# Changes to a minibinder for L-fuculose phosphate aldolase

The target is L-fuculose phosphate aldolase from Methanothermobacter.

Target sequence: MNPIREVVDVSLHIYRTGLVSGIGGNVSARMGDRVFITPTMVPLGEVSLRNVVVVDLNGRVIRGGRPSSELGLHLEVYRARPDVGGIVHTHSPHARAFSIAGVQIEKMEGFMGLGRGYIPMVPYHPPGSRELAAECGRVMVDEDAAILENHGVVCAGEGLRDALLLAEFIEESARTQFIAETLKSMKK

Starting binder sequence: SSLSSEEQFEEQSEYLEQNIRNLRAQIAEQSAILDQAARERVRRGRGSGRGDMSKEERQHLDVKRNLRRQLAEYRQRFFDLQAAQ

Backbone model:
């Protein structure tokens, strides 16, 4: 699979399905010592073969313009997880609402085998900060996803498609959990 | 011995692919074991966090981490082999 085309296809899908809006969210793939990442300040619906940015593992731009402001976060995850080939960061509505409310999202049956009860929450750090990136790297040593407090979700996979499917599953899980808890409170 | 360059490439490619498949299966097995153990911890009223893991669970987690490292090494070897072709 061409990693630039894969980043474009996943970015467009995420935008069209409402996992991000505006200029929110970012997507990357890794092949060898290269990272292919979405550009900063570009809606994921406008990511194209021409504007995907290529960086090395130290974050130096090899091709293209300015990478996503969350590049550091992606690089810390790749360093912590040499088996990871794709990362998706979303602001999907239900998962983001849980991140703002400080309520944990439960790992429902059929969730990708993490077995820990809840998706881990990373404490708030400014978007694009070194602190956020470092904390994500530490949390995702043993996790494929993290909820970023007051921010969104980060998902990692062996391939970019795996990361995408996880992001979709987490949003579905958050929506289901909200609806179920609401229905339960109405039965009291 | 008598293998052509193409046959040697194909043999090495198959070897690396088989090891990658085996590592993926072992990782999935460890994940399933950890999932079952975590569900039992919650059922018995214990916490669901990493700090609540038993010694056996921690051993499975360490195995999973090592398998992931090996997977990354084999995937790199496969990538390097393809790039040399």
């Amino acid at each position: 699979m061409n990693p630039i085309r894969e980043v474009v296809d996943v970015s467009l899908h995420i935008y069209r399905t409402g996992l991000v809006s505006g200029i929110g969210g970012n997507v990357s793939a890794r092949m060898g010592d290269r990272v292919f990442i979405t550009p900063t300040m570009v809606p994921l619906g406008e990511v194209s073969l021409r504007n995907v940015v290529v960086v090395d593992l130290n974050g130096r731009v090899i091709r293209g313009g300015r990478p996503s402001s969350e590049l550091g976060l992606h690089l810390e995850v790749y360093r912590a997880r040499p088996d990871v080939g794709g990362i998706v960061h979303t602001h999907s509505p239900h998962a983001r609402a849980f991140s703002i409310a400080g309520v944990q999202i439960e790992k429902m049956e059929g969730f990708m085998g993490l077995g820990r009860g809840y998706i881990p929450m990373v404490p708030y750090h400014p978007p694009g900060s070194r602190e956020l990136a470092a904390e994500c790297g530490r949390v995702m040593v043993d996790e494929d996803a993290a909820i970023l407090e007051n921010h969104g979700v980060v998902c990692a996979g062996e391939g970019l498609r795996d990361a995408l499917l996880l992001a979709e599953f987490i949003e579905e899980s958050a929506r289901t959990q909200f609806i179920a808890e609401t229905l339960k409170s109405m039965k009291k | 011995s008598s293998l052509s360059s193409e046959e040697q490439f194909e043999e090495q490619s198959e070897y690396l692919e088989q090891n990658i498949r085996n590592l993926r299966a072992q990782i999935a097995e460890q994940s399933a074991i950890l999932d079952q153990a975590a569900r039992e911890r919650v059922r018995r009223g214990r916490g669901s966090g990493r700090g609540d893991m038993s010694k056996e669970e921690r051993q499975h987690l360490d195995v999973k981490r090592n398998l992931r490292r090996q997977l990354a090494e084999y995937r790199q070897r496969f990538f390097d082999l393809q790039a040399a072709q």

All structures and binding outcomes here come from computed models of the complex, not from measurement.

## The two helices

The first design changes D to F at position 35, in the binder's first helix, and R to M at position 75, in its second. Computed binding drops sharply. In the starting design, D35 lies against target G113 and G115 and hydrogen-bonds to the L114 backbone, while R75 bonds to the backbone of target D83 and forms a salt bridge with E158. Neither hydrophobic replacement can supply those polar interactions, and the variant has no reliable placement on the target.

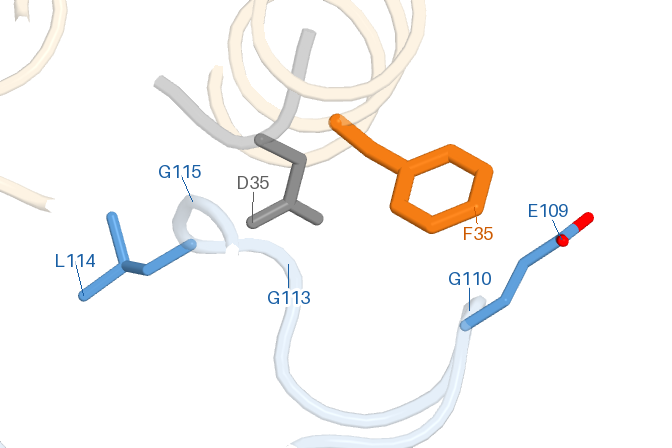
D to F at binder position 35 near target G113, L114 and G115, with the old side chain gray, the new one orange and target residues blue. Dashes in these pictures mark polar contacts in a single prediction; only those that persist from model to model count as bonds in the text.

Changing D to R at position 35 and R to P at position 65 is predicted to destabilize the complex severely. Binder R65, on the second helix, normally pairs with target D142. Proline removes that charge and tends to distort a helix, while arginine reverses the charge at 35. The modelled pose is too uncertain to separate these possible causes.

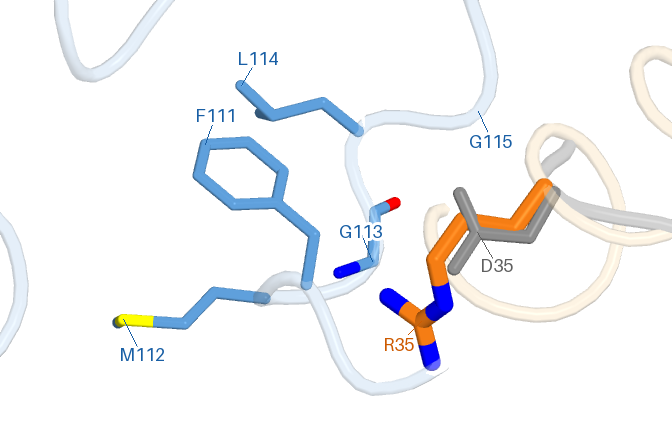
D to R at binder position 35, laid onto the earlier pose beside target G113, L114 and G115.

With D to V at position 35 and R to F at position 65, the design underperforms badly in silico. No dependable pose emerges, but the valine side chain cannot hydrogen-bond to target L114, and phenylalanine cannot form a salt bridge with target D142. These two positions are therefore sensitive as a pair even without proline.

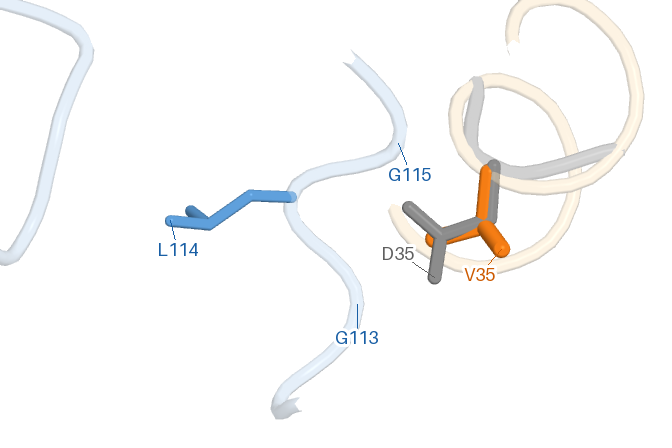
D to V at binder position 35, superimposed on the earlier pose with target G113, L114 and G115.

The next design combines R to L at position 65 with R to Q at position 75, and the predicted effect is negative. Both new residues suit a helix, but neither has the positive charge that met target D142 and E158. Lost charge pairing is a likely explanation, although the new contacts are unresolved.

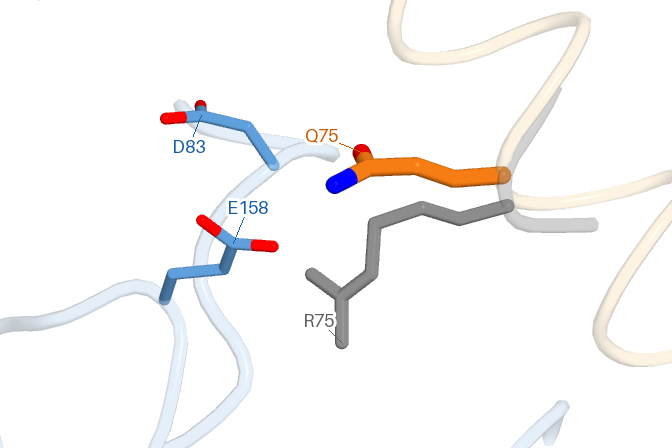
R to Q at binder position 75, laid onto the earlier pose near target D83 and E158.

Changing R to Y at position 24 and L to N at position 71 sends computed binding far down. Binder R24 reaches from the first helix to form a salt bridge with target E158, which L71 on the second helix only grazes. The variant does not dock convincingly. It may miss the salt bridge, or asparagine may weaken the helix.

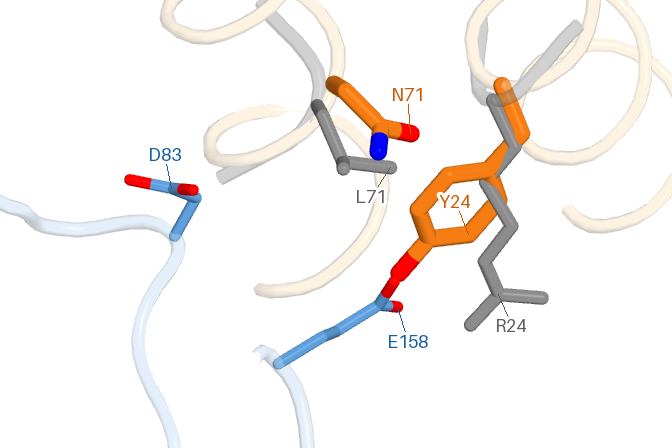
R to Y at binder position 24 and L to N at position 71, overlaid on the earlier pose with target D83 and E158.

## The connecting loop and the second helix

S to W at position 48, together with A to Y at position 72, has a strongly negative predicted effect. Binder S48, in the loop, brushes target G117 and Y118, and A72, on the second helix, rests against target P82. Large rings may crowd sites that held small side chains, though there is no trustworthy pose to confirm a clash.

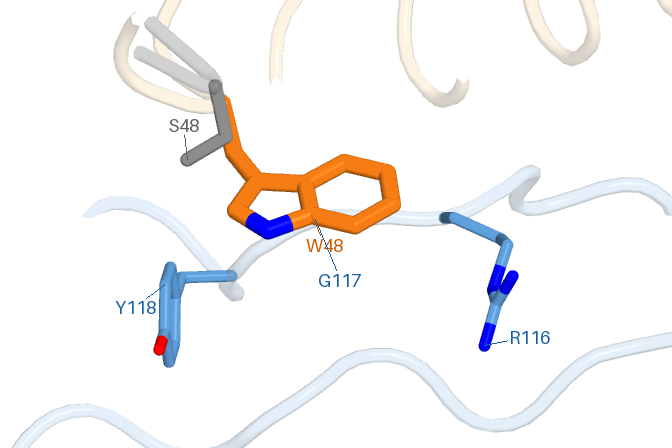
S to W at binder position 48, beside target R116, G117 and Y118.

A design with S to Y at position 48 and R to H at position 65 also underperforms by a wide margin in silico. Tyrosine adds bulk near target G117 and Y118, and histidine, shorter than arginine and mostly neutral, is probably a poor partner for target D142. The binder's position is uncertain, so either change could be responsible.

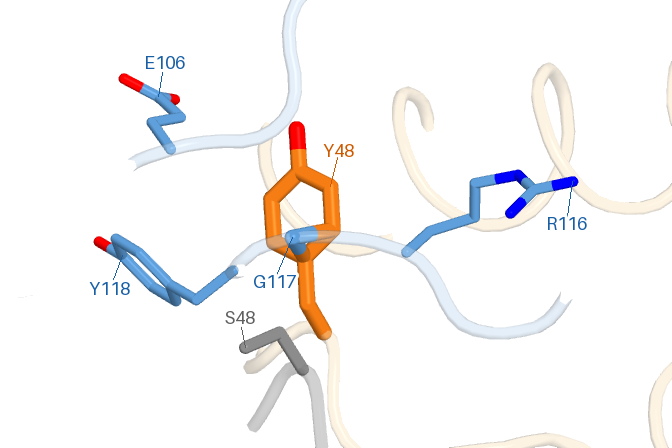
S to Y at binder position 48, with target E106, R116, G117 and Y118.

Computed binding falls steeply with G to E at position 49 and R to E at position 68. In the binder's loop, G49 has no lasting target contact. R68, on the second helix, forms salt bridges with target D83 and D144 while lying against the like-charged R81. The variant's pose is undetermined, but a glutamate here would plausibly be repelled by the aspartates more than it is helped by R81.

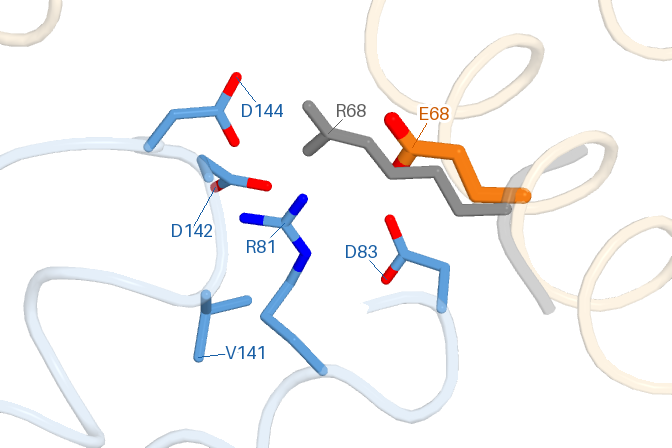
R to E at binder position 68, placed on the earlier pose among target R81, D83, D142 and D144.

## Positions in and around the middle of the first helix

Changing D to L at position 35 and A to K at position 72 is predicted to destabilize the complex greatly. Leucine gives up the polar group that bonded to the backbone of target L114, and lysine puts a long side chain where alanine met target P82. Both are plausible costs, though the prediction settles on no clear arrangement.

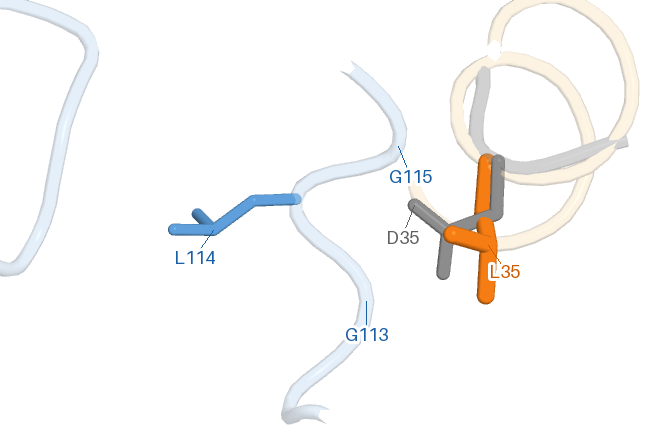
D to L at binder position 35, laid onto the earlier pose near target G113, L114 and G115.

When D to L at position 35 comes with L to S at position 34 instead, computed binding goes down. Binder L34 makes no consistent target contact, and the variant again lacks a reliable pose. The loss is smaller than in the previous design, so the accompanying change matters, while the missing hydrogen bond to target L114 may be a shared cost.

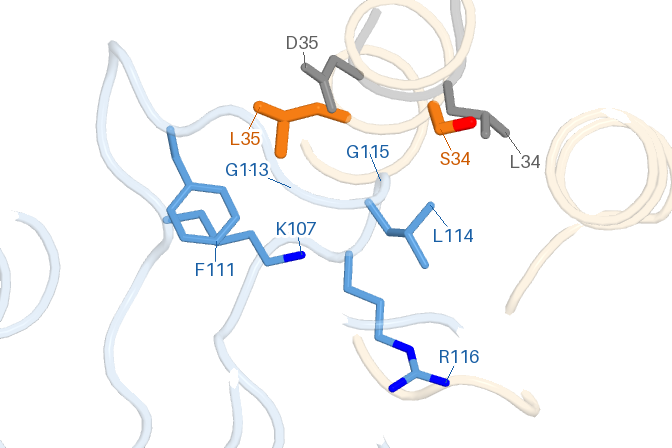
D to L at binder position 35 and L to S at position 34, with target G113, L114, G115 and R116.

The predicted effect of Q to E at position 8 with D to R at position 35 is strongly negative. Binder Q8, early in the first helix, has no regular partner on the target. Suspicion thus falls on arginine, which may fit poorly against target G113 to G115, but its contacts are unresolved and an effect of position 8 cannot be excluded.

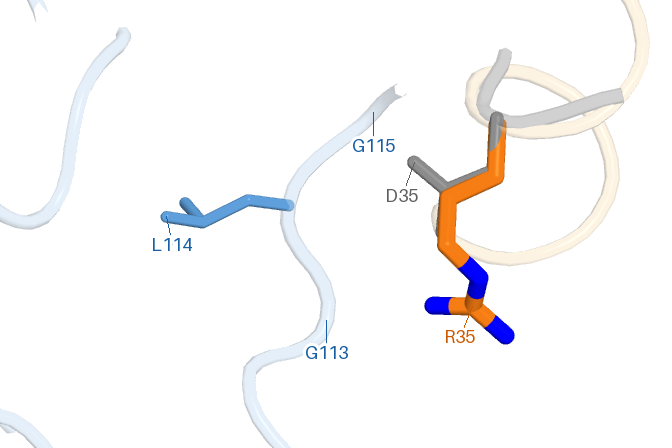
D to R at binder position 35, next to target G113, L114 and G115.

Changing R to A at position 39 and R to Y at position 75 gives a design that underperforms heavily in silico. Binder R39 does not steadily engage the target in the starting design, whereas R75 holds target D83 and E158. Although no firm pose is available, losing the charge at 75 would fit the results with methionine and glutamine. The starting design remains the current lead.

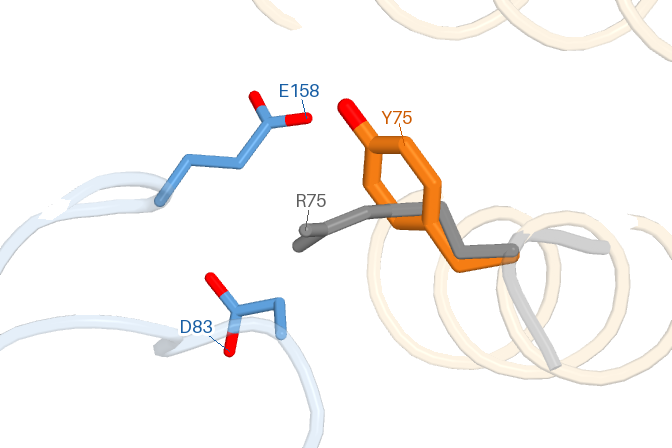
R to Y at binder position 75, superimposed on the earlier pose with target D83 and E158.

## Along the face of the second helix

With L to K at position 61 and F to V at position 79, computed binding goes down. Binder K61 keeps leucine's contact with target D142 and adds a salt bridge, and R65 gains contact with target V141. However, binder R50 loses its own bridge to D142, and V79 does not maintain the packing that phenylalanine had with target M31. The lysine may merely displace an existing partner, leaving the lost hydrophobic contact uncompensated.

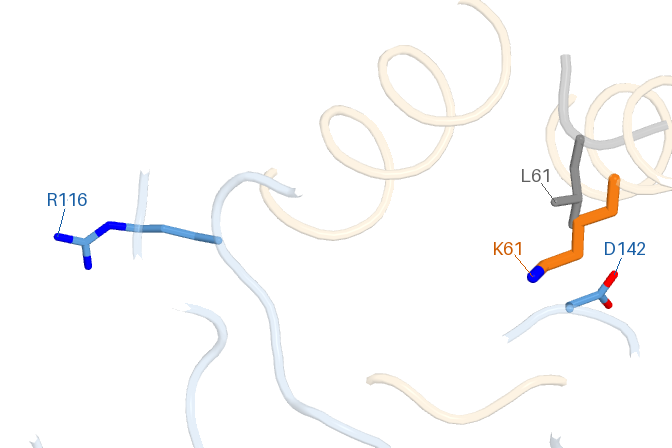
L to K at binder position 61, with target R116 and D142.

Changing A to G at position 72 and R to K at position 75 is predicted to stabilize the complex greatly, and this design becomes the current lead. Binder K75 retains the hydrogen bond to the backbone of target D83, along with the packing and salt bridge at E158, and adds a bond to the E158 backbone. G72 only skims target P82 and D83, while binder L71 now settles against D83. Lysine's compact charged tip may fit better between these backbone groups, and glycine may allow a closer approach, but their contributions cannot be separated.

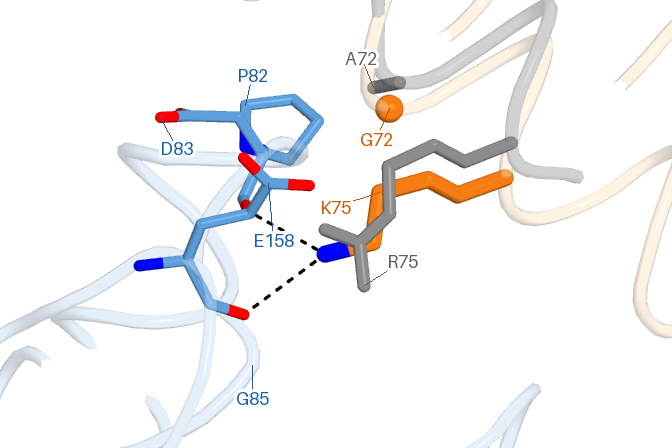
R to K at binder position 75 and A to G at position 72, with target P82, D83, G85 and E158.

## The target's R116 loop and acidic surface

Made on the current lead, A to Q at position 38 and R to K at position 50 leave computed binding about the same. On the first helix, A38 makes only glancing contact with target R116, whereas Q38 lies against it and hydrogen-bonds to its backbone. In the binder's loop, R50 pairs with target D142 and E143 in this lead, but K50 keeps only D142. A gain and a loss may cancel, and neither change is carried forward.

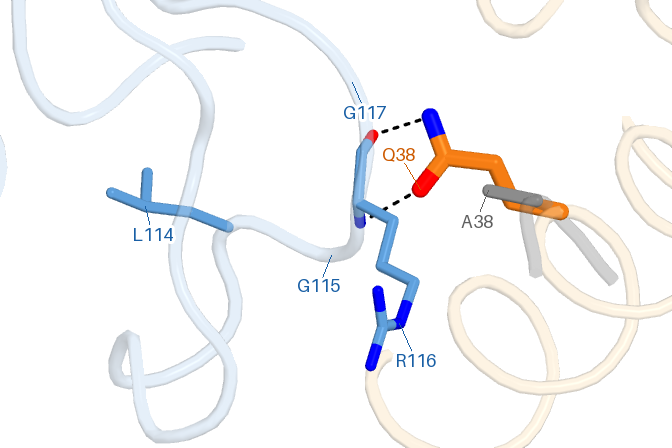
A to Q at binder position 38, near target L114, G115, R116 and G117.

A design with D to N at position 35 and G to E at position 51 outperforms the current lead in silico and replaces it. Where binder D35 rested on target G115, N35 contacts and hydrogen-bonds to target R116. Asparagine keeps aspartate's size and polarity, which may explain why it fares differently from the hydrophobic residues and arginine. Loop position 51 has no persistent target contact before or after, so the contacts point to N35, though they cannot rule out a role for E51.

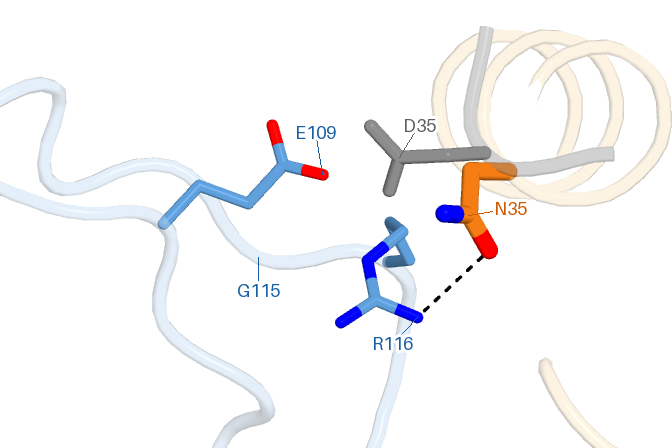
D to N at binder position 35, with target E109, G115 and R116.

Changing S to K at position 31 and K back to R at position 75 has a strongly negative predicted effect, and the current lead stands. Binder K31, on the first helix, gains a salt bridge with target D144 where serine had no stable contact. R75 keeps the interactions with target E158 but lacks lysine's bond to the D83 backbone, and binder N35 slips from target R116 to G115. The binder may have shifted as a whole, at a cost the new salt bridge does not repay; either change could drive this.

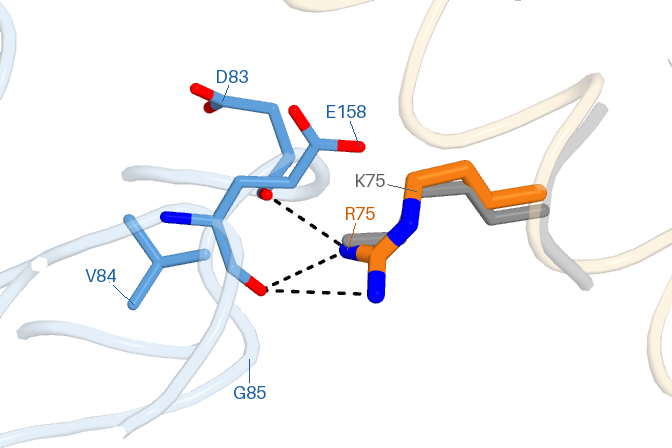
K to R at binder position 75, among target D83, V84, G85 and E158.

## The whole interface

The best design overall carries D to N at position 35, G to E at position 51, A to G at position 72 and R to K at position 75. It far outperforms the starting design in silico, and its interface is predicted with confidence.

Final binder sequence: SSLSSEEQFEEQSEYLEQNIRNLRAQIAEQSAILNQAARERVRRGRGSGREDMSKEERQHLDVKRNLRRQLGEYKQRFFDLQAAQ

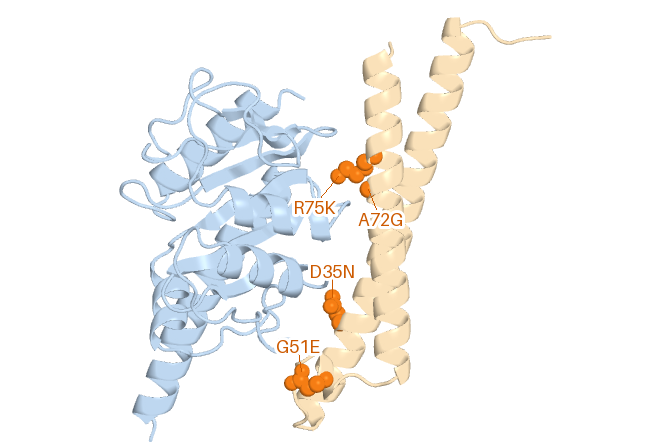
The final complex, with the target pale blue, the binder pale orange and side chains that differ from the start as orange spheres.

The predictions favor a binder that meets this target's acidic surface with well-placed positive charges: R50 and R65 at target D142, R68 at target D83 and D144, and R24 and K75 at target E158. At 75 they favor lysine, seen alongside glycine at 72, which reaches the backbones of both D83 and E158. At 35 they favor a small polar side chain, with asparagine joining binder A38, R39 and V42 around target R116, and R39 also pairing with target E109. Hydrophobic side chains complete the modelled interface, with binder L61 against target D142, L71 against D83, and F79 against M31 and G32.

Because the changes come in pairs, preferences at single positions remain inferences. The predictions disfavor neutralizing or reversing the charges at binder positions 24, 65, 68 and 75, hydrophobic residues or arginine at 35, large side chains at 48 and 72, and a smaller one at 79. They also favor preserving the existing network over adding a salt bridge when other contacts are lost along the way.